User: What surface does the binder cover on this target, a cytosolic fatty-acid binding domain protein from Gelechioidea?

Target: MSYLGKEYHLESQENFEAFLDTFGPDAPEAFKKAMLNQKAFLKLVKNGDSYTLYTNSVDNTTKELTFKSGVEFDEQLRGNACKTTITVDGNVVTQVQKFDNGVVMTIKREFTDNQLVATITMSQWDGVAKRIYKA

Starting binder: SNVDEKELQKVMSGVMDIYDIWQAGLLRFLSEDSLEFYIRLAEELMERLREMIEMEGGKGELAEYMREFVELAQALKEKFEEELERKRSQ

Modelled complex:
Amino acid sequence: MSYLGKEYHLESQENFEAFLDTFGPDAPEAFKKAMLNQKAFLKLVKNGDSYTLYTNSVDNTTKELTFKSGVEFDEQLRGNACKTTITVDGNVVTQVQKFDNGVVMTIKREFTDNQLVATITMSQWDGVAKRIYKA
Amino acid sequence: SNVDEKELQKVMSGVMDIYDIWQAGLLRFLSEDSLEFYIRLAEELMERLREMIEMEGGKGELAEYMREFVELAQALKEKFEEELERKRSQ
Repeated sequence: MSYLGKEYHLESQENFEAFLDTFGPDAPEAFKKAMLNQKAFLKLVKNGDSYTLYTNSVDNTTKELTFKSGVEFDEQLRGNACKTTITVDGNVVTQVQKFDNGVVMTIKREFTDNQLVATITMSQWDGVAKRIYKA
Repeated sequence: SNVDEKELQKVMSGVMDIYDIWQAGLLRFLSEDSLEFYIRLAEELMERLREMIEMEGGKGELAEYMREFVELAQALKEKFEEELERKRSQ
């Protein structure tokens, strides 16, 4: 699969500010701005039956998530625990995050040789956000 | 860039550590001494960011991103100051 091991860098996003607004009015506006202006990257690497997803945080630290396709694991997202399953099906990689409060977030990642389209949906939110990366 | 990327990462991570305390709802459990510590830390992190912004010439995408972190640290400092005042008023 030609997309494995490639770095994809965020080029544009659609409706992402509205998605960030679902996290409540008390969060500092400056945090939302930092999220919107992040120079995000993503890389997915396969090692045998395991995968490692490389991303960066707003402070530019690199995060590594190692997983097996379809096998649930515990994930911590800025102090919020969730149960996460990442499924690799050809060029489509789907991440489902189930939080303790019943919220379910889904990130569907569709890879090509030169583009990654990440589609974000969430239970209790009617919108759809997209983040578009280029290799 | 004229800015040391490892030092910038450390400073931005420090701001995010303060954010994590606030986001987790932990302010009400901090002592006055701890609140004062984090207020001073936020001030020091802002000072370091302003120095790095100056090293970048005050403009460009990196300087603007660093300014967003100055604003974040200031907002967080204000939340910690509000809690400190609340404790002192009891």

Advisor: It covers a target helix bearing A30, F31, K33, A34 and N37, plus neighbouring loops and strands that include P28, V58 to T61, and R78. Binder helices 1 and 3 make the contacts. All structures and effects on binding here are computed, not measured. Each trial alters the parent sequence, meaning the best binder so far.

User: What do F69R and E71Q do in helix 3?

Advisor: The predicted effect is strongly negative, and no reliable pose emerges. In the parent, F69 rests against target V58 and E71 forms a salt bridge with target K33. Putting charge at a nonpolar contact and neutralizing the acid could both hurt.

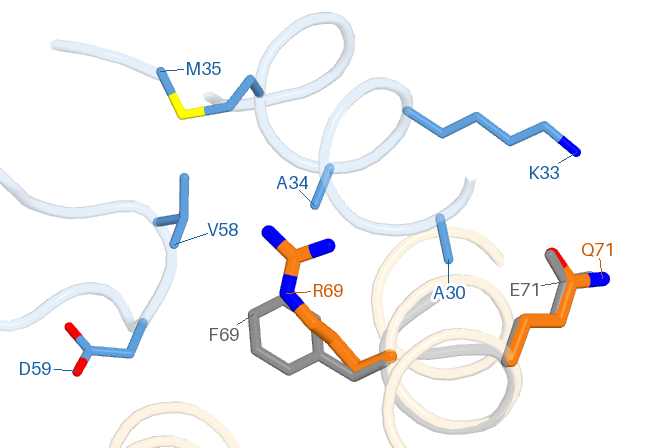
F69R and E71Q overlaid on the parent pose near target K33 and V58, with old side chains gray, new ones orange and target residues blue. Here and below, any dashes link polar atoms that lie close in one sampled model; some don't hold up in repeat predictions, and the text doesn't count them.

User: What about M12L with E68D?

Advisor: The modelled interface deteriorates. In helix 1, L12 keeps methionine's contact with target D59 but loses N60. In helix 3, D68 retains the hydrogen bond to target N37 and gains a salt bridge with K33, but its packing moves from N37 to A34, which binder Y65 stops touching. A new charge pair evidently guarantees no gain.

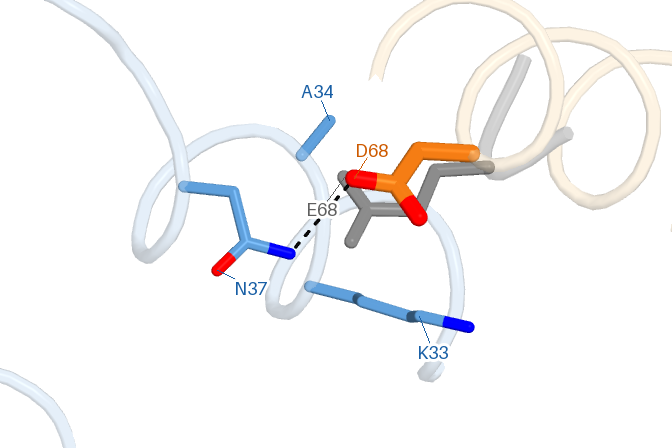
E68D beside target K33, A34 and N37.

User: And Y19F, E71F and L72G?

Advisor: The predicted effect is large and negative, leaving the pose uncertain. Y19 lies against target F31, and phenylalanine keeps its ring. Likelier causes are the loss of E71's charge and of the L72 side chain, which covers target P28, A30 and F31.

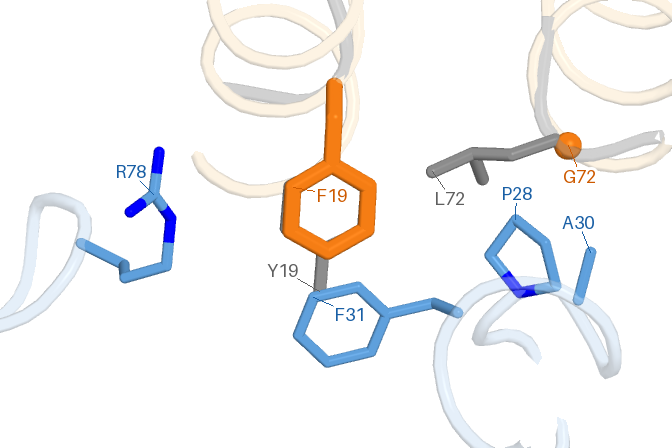
Y19F and L72G overlaid on the parent pose near target P28, A30 and F31.

User: How do Q9K and K79E fare?

Advisor: The modelled interface deteriorates sharply, with no dependable placement. Q9 hydrogen-bonds to the backbone of target N60 and touches T61, while K79 only grazes target D26 and P28. An acid near D26 may be repelled, though either substitution could be responsible.

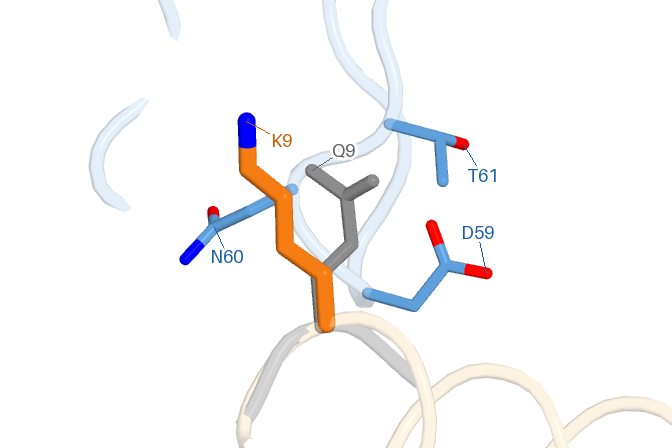
Q9K overlaid on the parent pose near target N60 and T61.

User: What follows from M12E, S13Q and L76I?

Advisor: A strongly negative predicted effect, without a settled pose. M12 and S13 both meet target D59, the serine through a hydrogen bond, whereas L76 just brushes target P28. Glutamate beside D59 plausibly brings repulsion, and glutamine may be too long to replace serine.

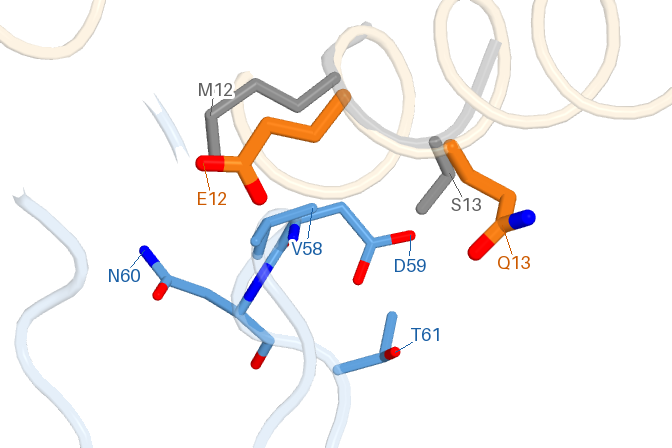
M12E and S13Q overlaid on the parent pose near target D59 and N60.

User: Suppose D20N accompanies E68D?

Advisor: The predicted effect is negative. Neutral N20 gives up the salt bridge with target R78 and hardly reaches it. D68 still hydrogen-bonds to target N37 but loses glutamate's packing against K33 and N37. Both E68D variants fall behind, hinting that aspartate is too short here.

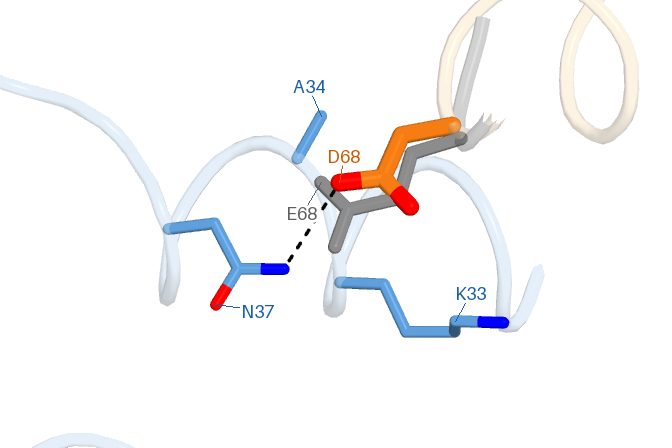
E68D beside target K33, A34 and N37.

User: What about Q9E, D20S and E68K?

Advisor: The modelled interface deteriorates greatly, and the binder cannot be placed reliably. S20 cannot form the salt bridge with target R78, while E9 puts an acid near target D59 and K68 a base near target K33. Like charges may contribute.

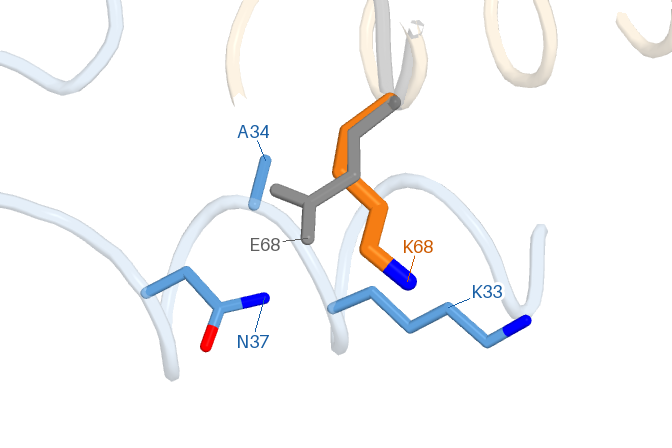
E68K overlaid on the parent pose near target K33 and N37.

User: And M12L, Y19F and E68Y?

Advisor: The modelled interface improves greatly, and this becomes the parent sequence. L12 touches target D59 but no longer N60, and F19 stays against target F31. Y68 trades the hydrogen bond to target N37 for packing across K33, A34 and N37. Binder F69 also gains target A34, and binder A75 gains target P28. A broad ring plausibly suits this helix face, although no substitution is isolated.

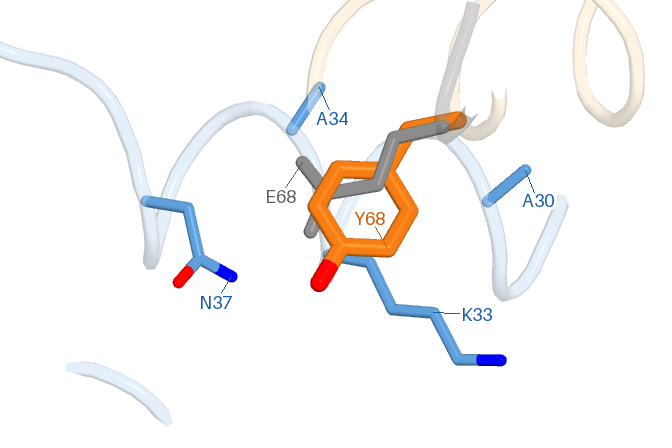
E68Y beside target K33, A34 and N37.

User: What do E71R and K79A do?

Advisor: Their predicted effect is strongly negative. The pose shifts, and R71 merely grazes target A30 where glutamate paired with target K33. Binder positions 79 and 75 both lose target P28. Charge reversal and reduced packing are each plausible causes.

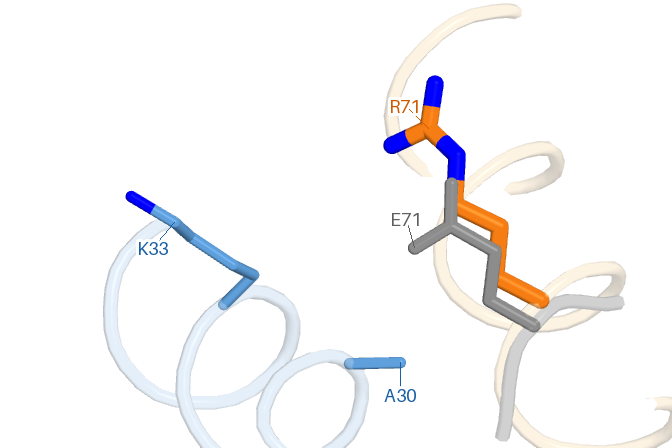
E71R near target A30 and K33.

User: How about Q23F, Y68F and L76K?

Advisor: The modelled interface deteriorates severely, with no trustworthy pose. Neither Q23 nor L76 has a steady target contact in the parent, and F68 keeps the ring that lies along target K33, A34 and N37. The contacts do not explain this result.

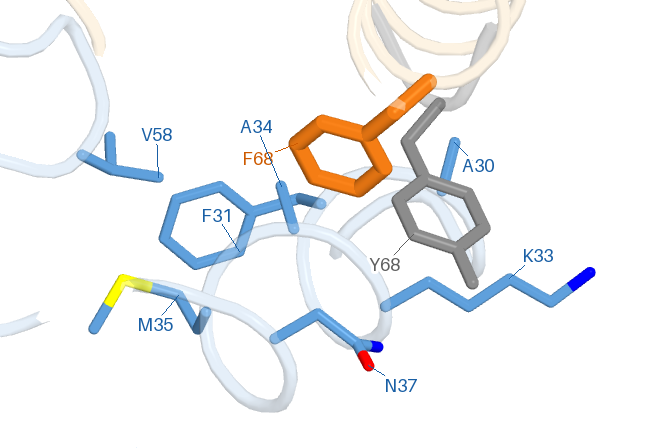
Y68F overlaid on the parent pose near target K33, A34 and N37.

User: And S13G, F69P and K79M?

Advisor: The predicted effect is heavily negative, and the pose is unresolved. Glycine removes the hydroxyl that bonds to target D59, proline replaces the ring against target A34 and V58, and methionine removes a charge beside target P28. Glycine and proline may also destabilize their helices.

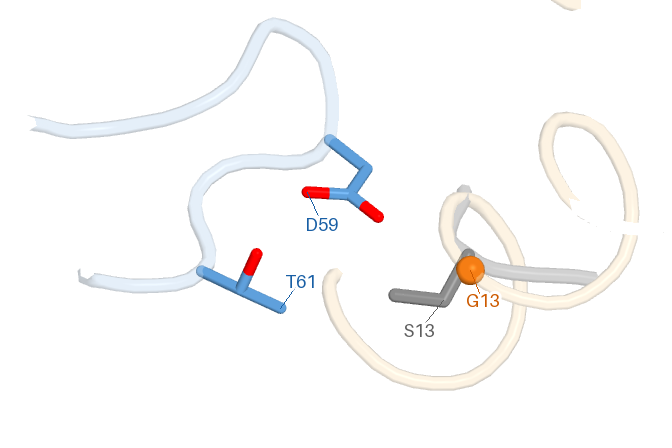
S13G overlaid on the parent pose near target D59 and T61.

User: What happens with L12A, E71N and L72A?

Advisor: Here the modelled interface deteriorates drastically, leaving no credible placement. The alanines shorten side chains that cover target D59, P28 and F31, and asparagine cannot form a salt bridge with target K33. The losses probably add up.

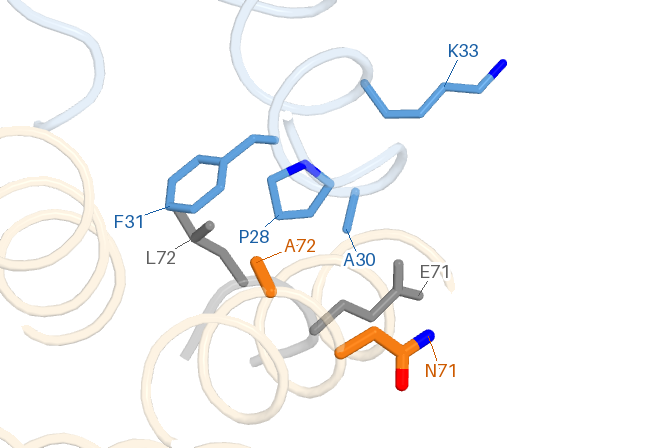
L72A and E71N near target P28, F31 and K33.

User: What about D20Y with Y68M?

Advisor: The pair has a large negative predicted effect. Y20 leans on target R78 without the former salt bridge, and M68 keeps target K33 and N37 but misses A34. A new backbone hydrogen bond between binder S13 and target R78 apparently does not compensate.

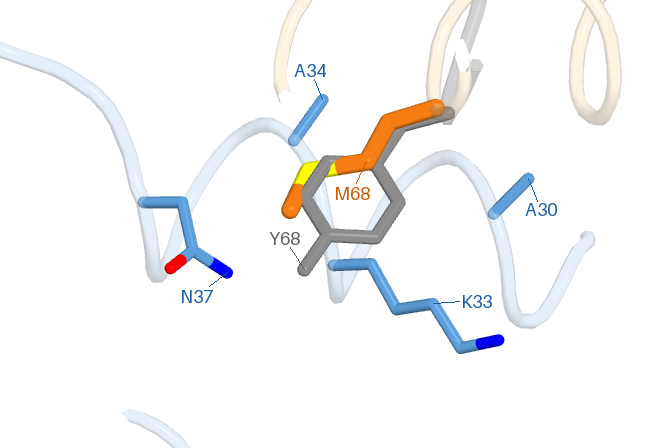
Y68M beside target K33, A34 and N37.

User: And D20E, E71K and K79M?

Advisor: The modelled interface deteriorates markedly. E20 keeps its charge but only packs against target R78, and K71 exchanges the bridge to target K33 for a faint touch on A30. M79 still meets target P28, though binder A75 does not. Losing both salt bridges is a plausible cause.

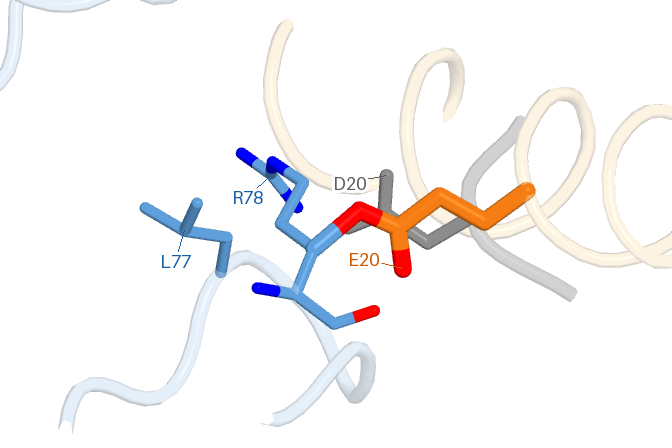
D20E beside target L77 and R78.

User: What do R28K and R67G do?

Advisor: The predicted effect is positive, and both join the parent sequence. Binder position 28 lies in a loop and 67 in helix 3. Neither steadily touches the target before or after, so contacts cannot account for the gain.

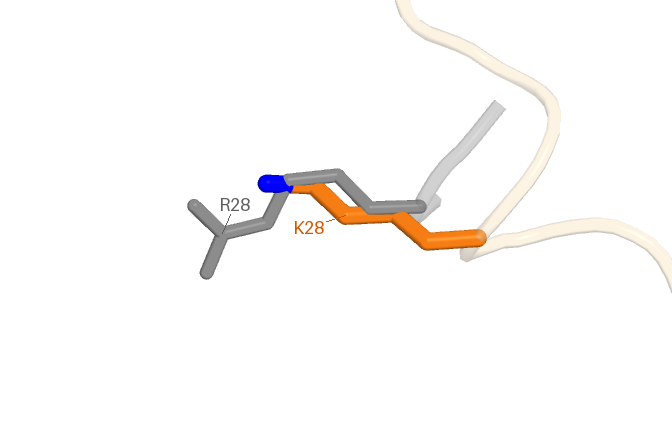
R28K, with no target residue close enough to draw.

User: How do Q23N and L41R fare?

Advisor: The modelled interface improves, so both are carried forward. Q23 only skims target R78 and N80, whereas the shorter N23 hydrogen-bonds to the R78 backbone. Binder A24 gains target G79, and binder K79 bonds to the backbone of target D26. R41, in helix 2, makes no steady target contact, which suggests N23 contributes without proving it.

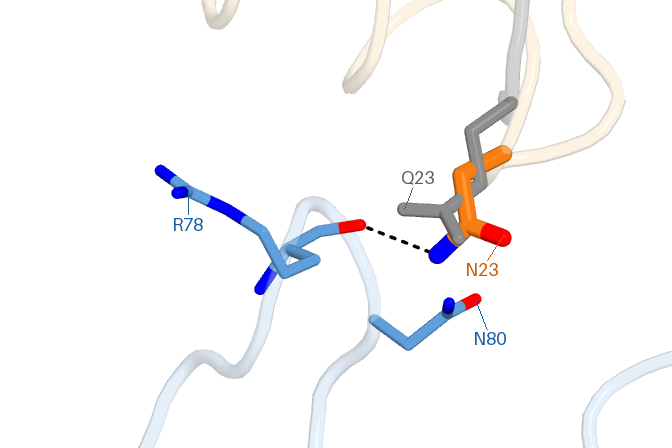
Q23N beside target R78 and N80.

User: What about Q9N and D20T?

Advisor: The predicted effect is roughly neutral, and the parent sequence stays. N9 still hydrogen-bonds to target N60 but loses T61. T20 packs against target R78 without a salt bridge, so that charge pair seems dispensable in this setting.

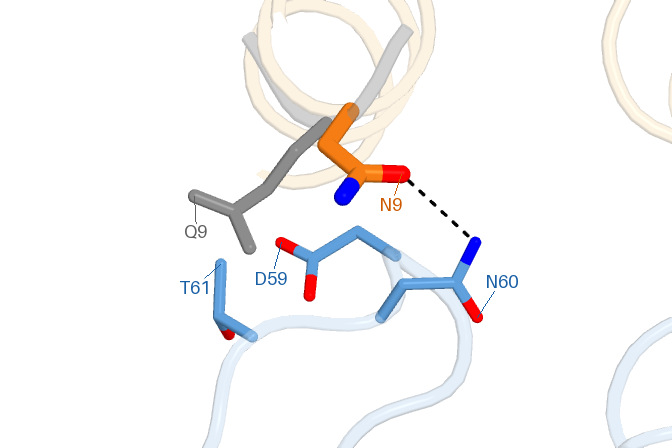
Q9N beside target D59, N60 and T61.

User: And D20E, E61M and L72Y?

Advisor: The modelled interface deteriorates steeply, with no convincing pose. E20 lengthens the acid facing target R78, and M61 cannot keep the salt bridge with target K39. Tyrosine may also be too bulky where L72 fits against target P28 and F31.

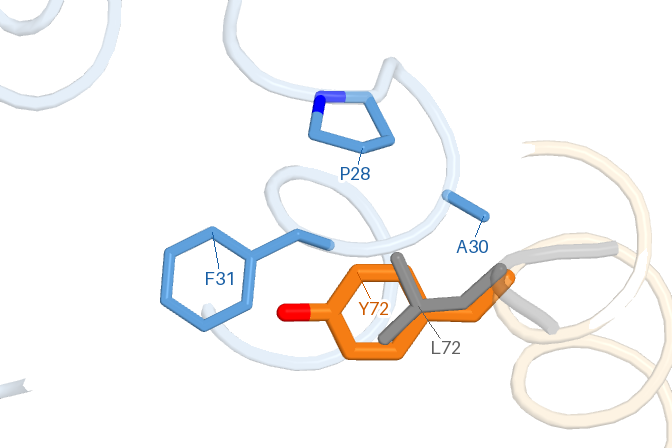
L72Y overlaid on the parent pose near target P28, A30 and F31.

User: Which design comes out best?

Advisor: The one carrying M12L, Y19F, Q23N, R28K, L41R, R67G and E68Y. Its modelled interface is confident and improves greatly on the start.

Final binder: SNVDEKELQKVLSGVMDIFDIWNAGLLKFLSEDSLEFYIRRAEELMERLREMIEMEGGKGELAEYMGYFVELAQALKEKFEEELERKRSQ

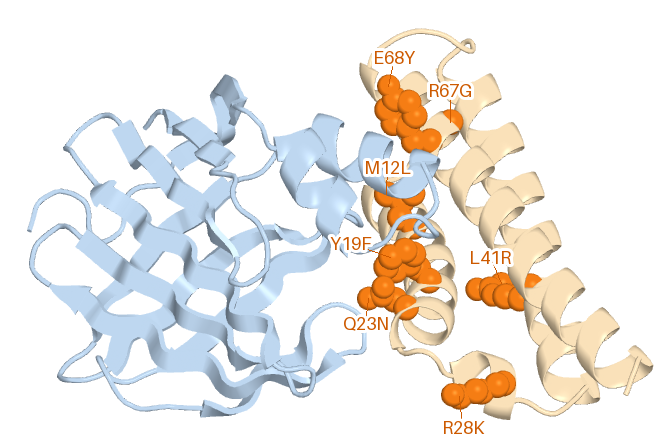
The final complex, with the target pale blue, the binder pale orange and side chains differing from the start as orange spheres.

User: What does this target want from a binder?

Advisor: The predictions favor nonpolar cover centred on the target helix. Binder M16, F19 and L72 meet target F31, W22 and L72 meet target P28, and aromatic Y65, Y68 and F69 span target K33, A34, N37 and V58.

Around that patch, they favor small polar binder residues: S13 for target D59, N23 for the target R78 backbone, and an amide at 9 for target N60. Acidic E71 and E61 pair with target K33 and K39. D20 pairs with target R78, although threonine is tolerated alongside Q9N.

The predictions argue against placing like charges together, putting aspartate at 68, shrinking or enlarging L72, and introducing proline at 69. Because substitutions always come in groups, each of these preferences remains an inference.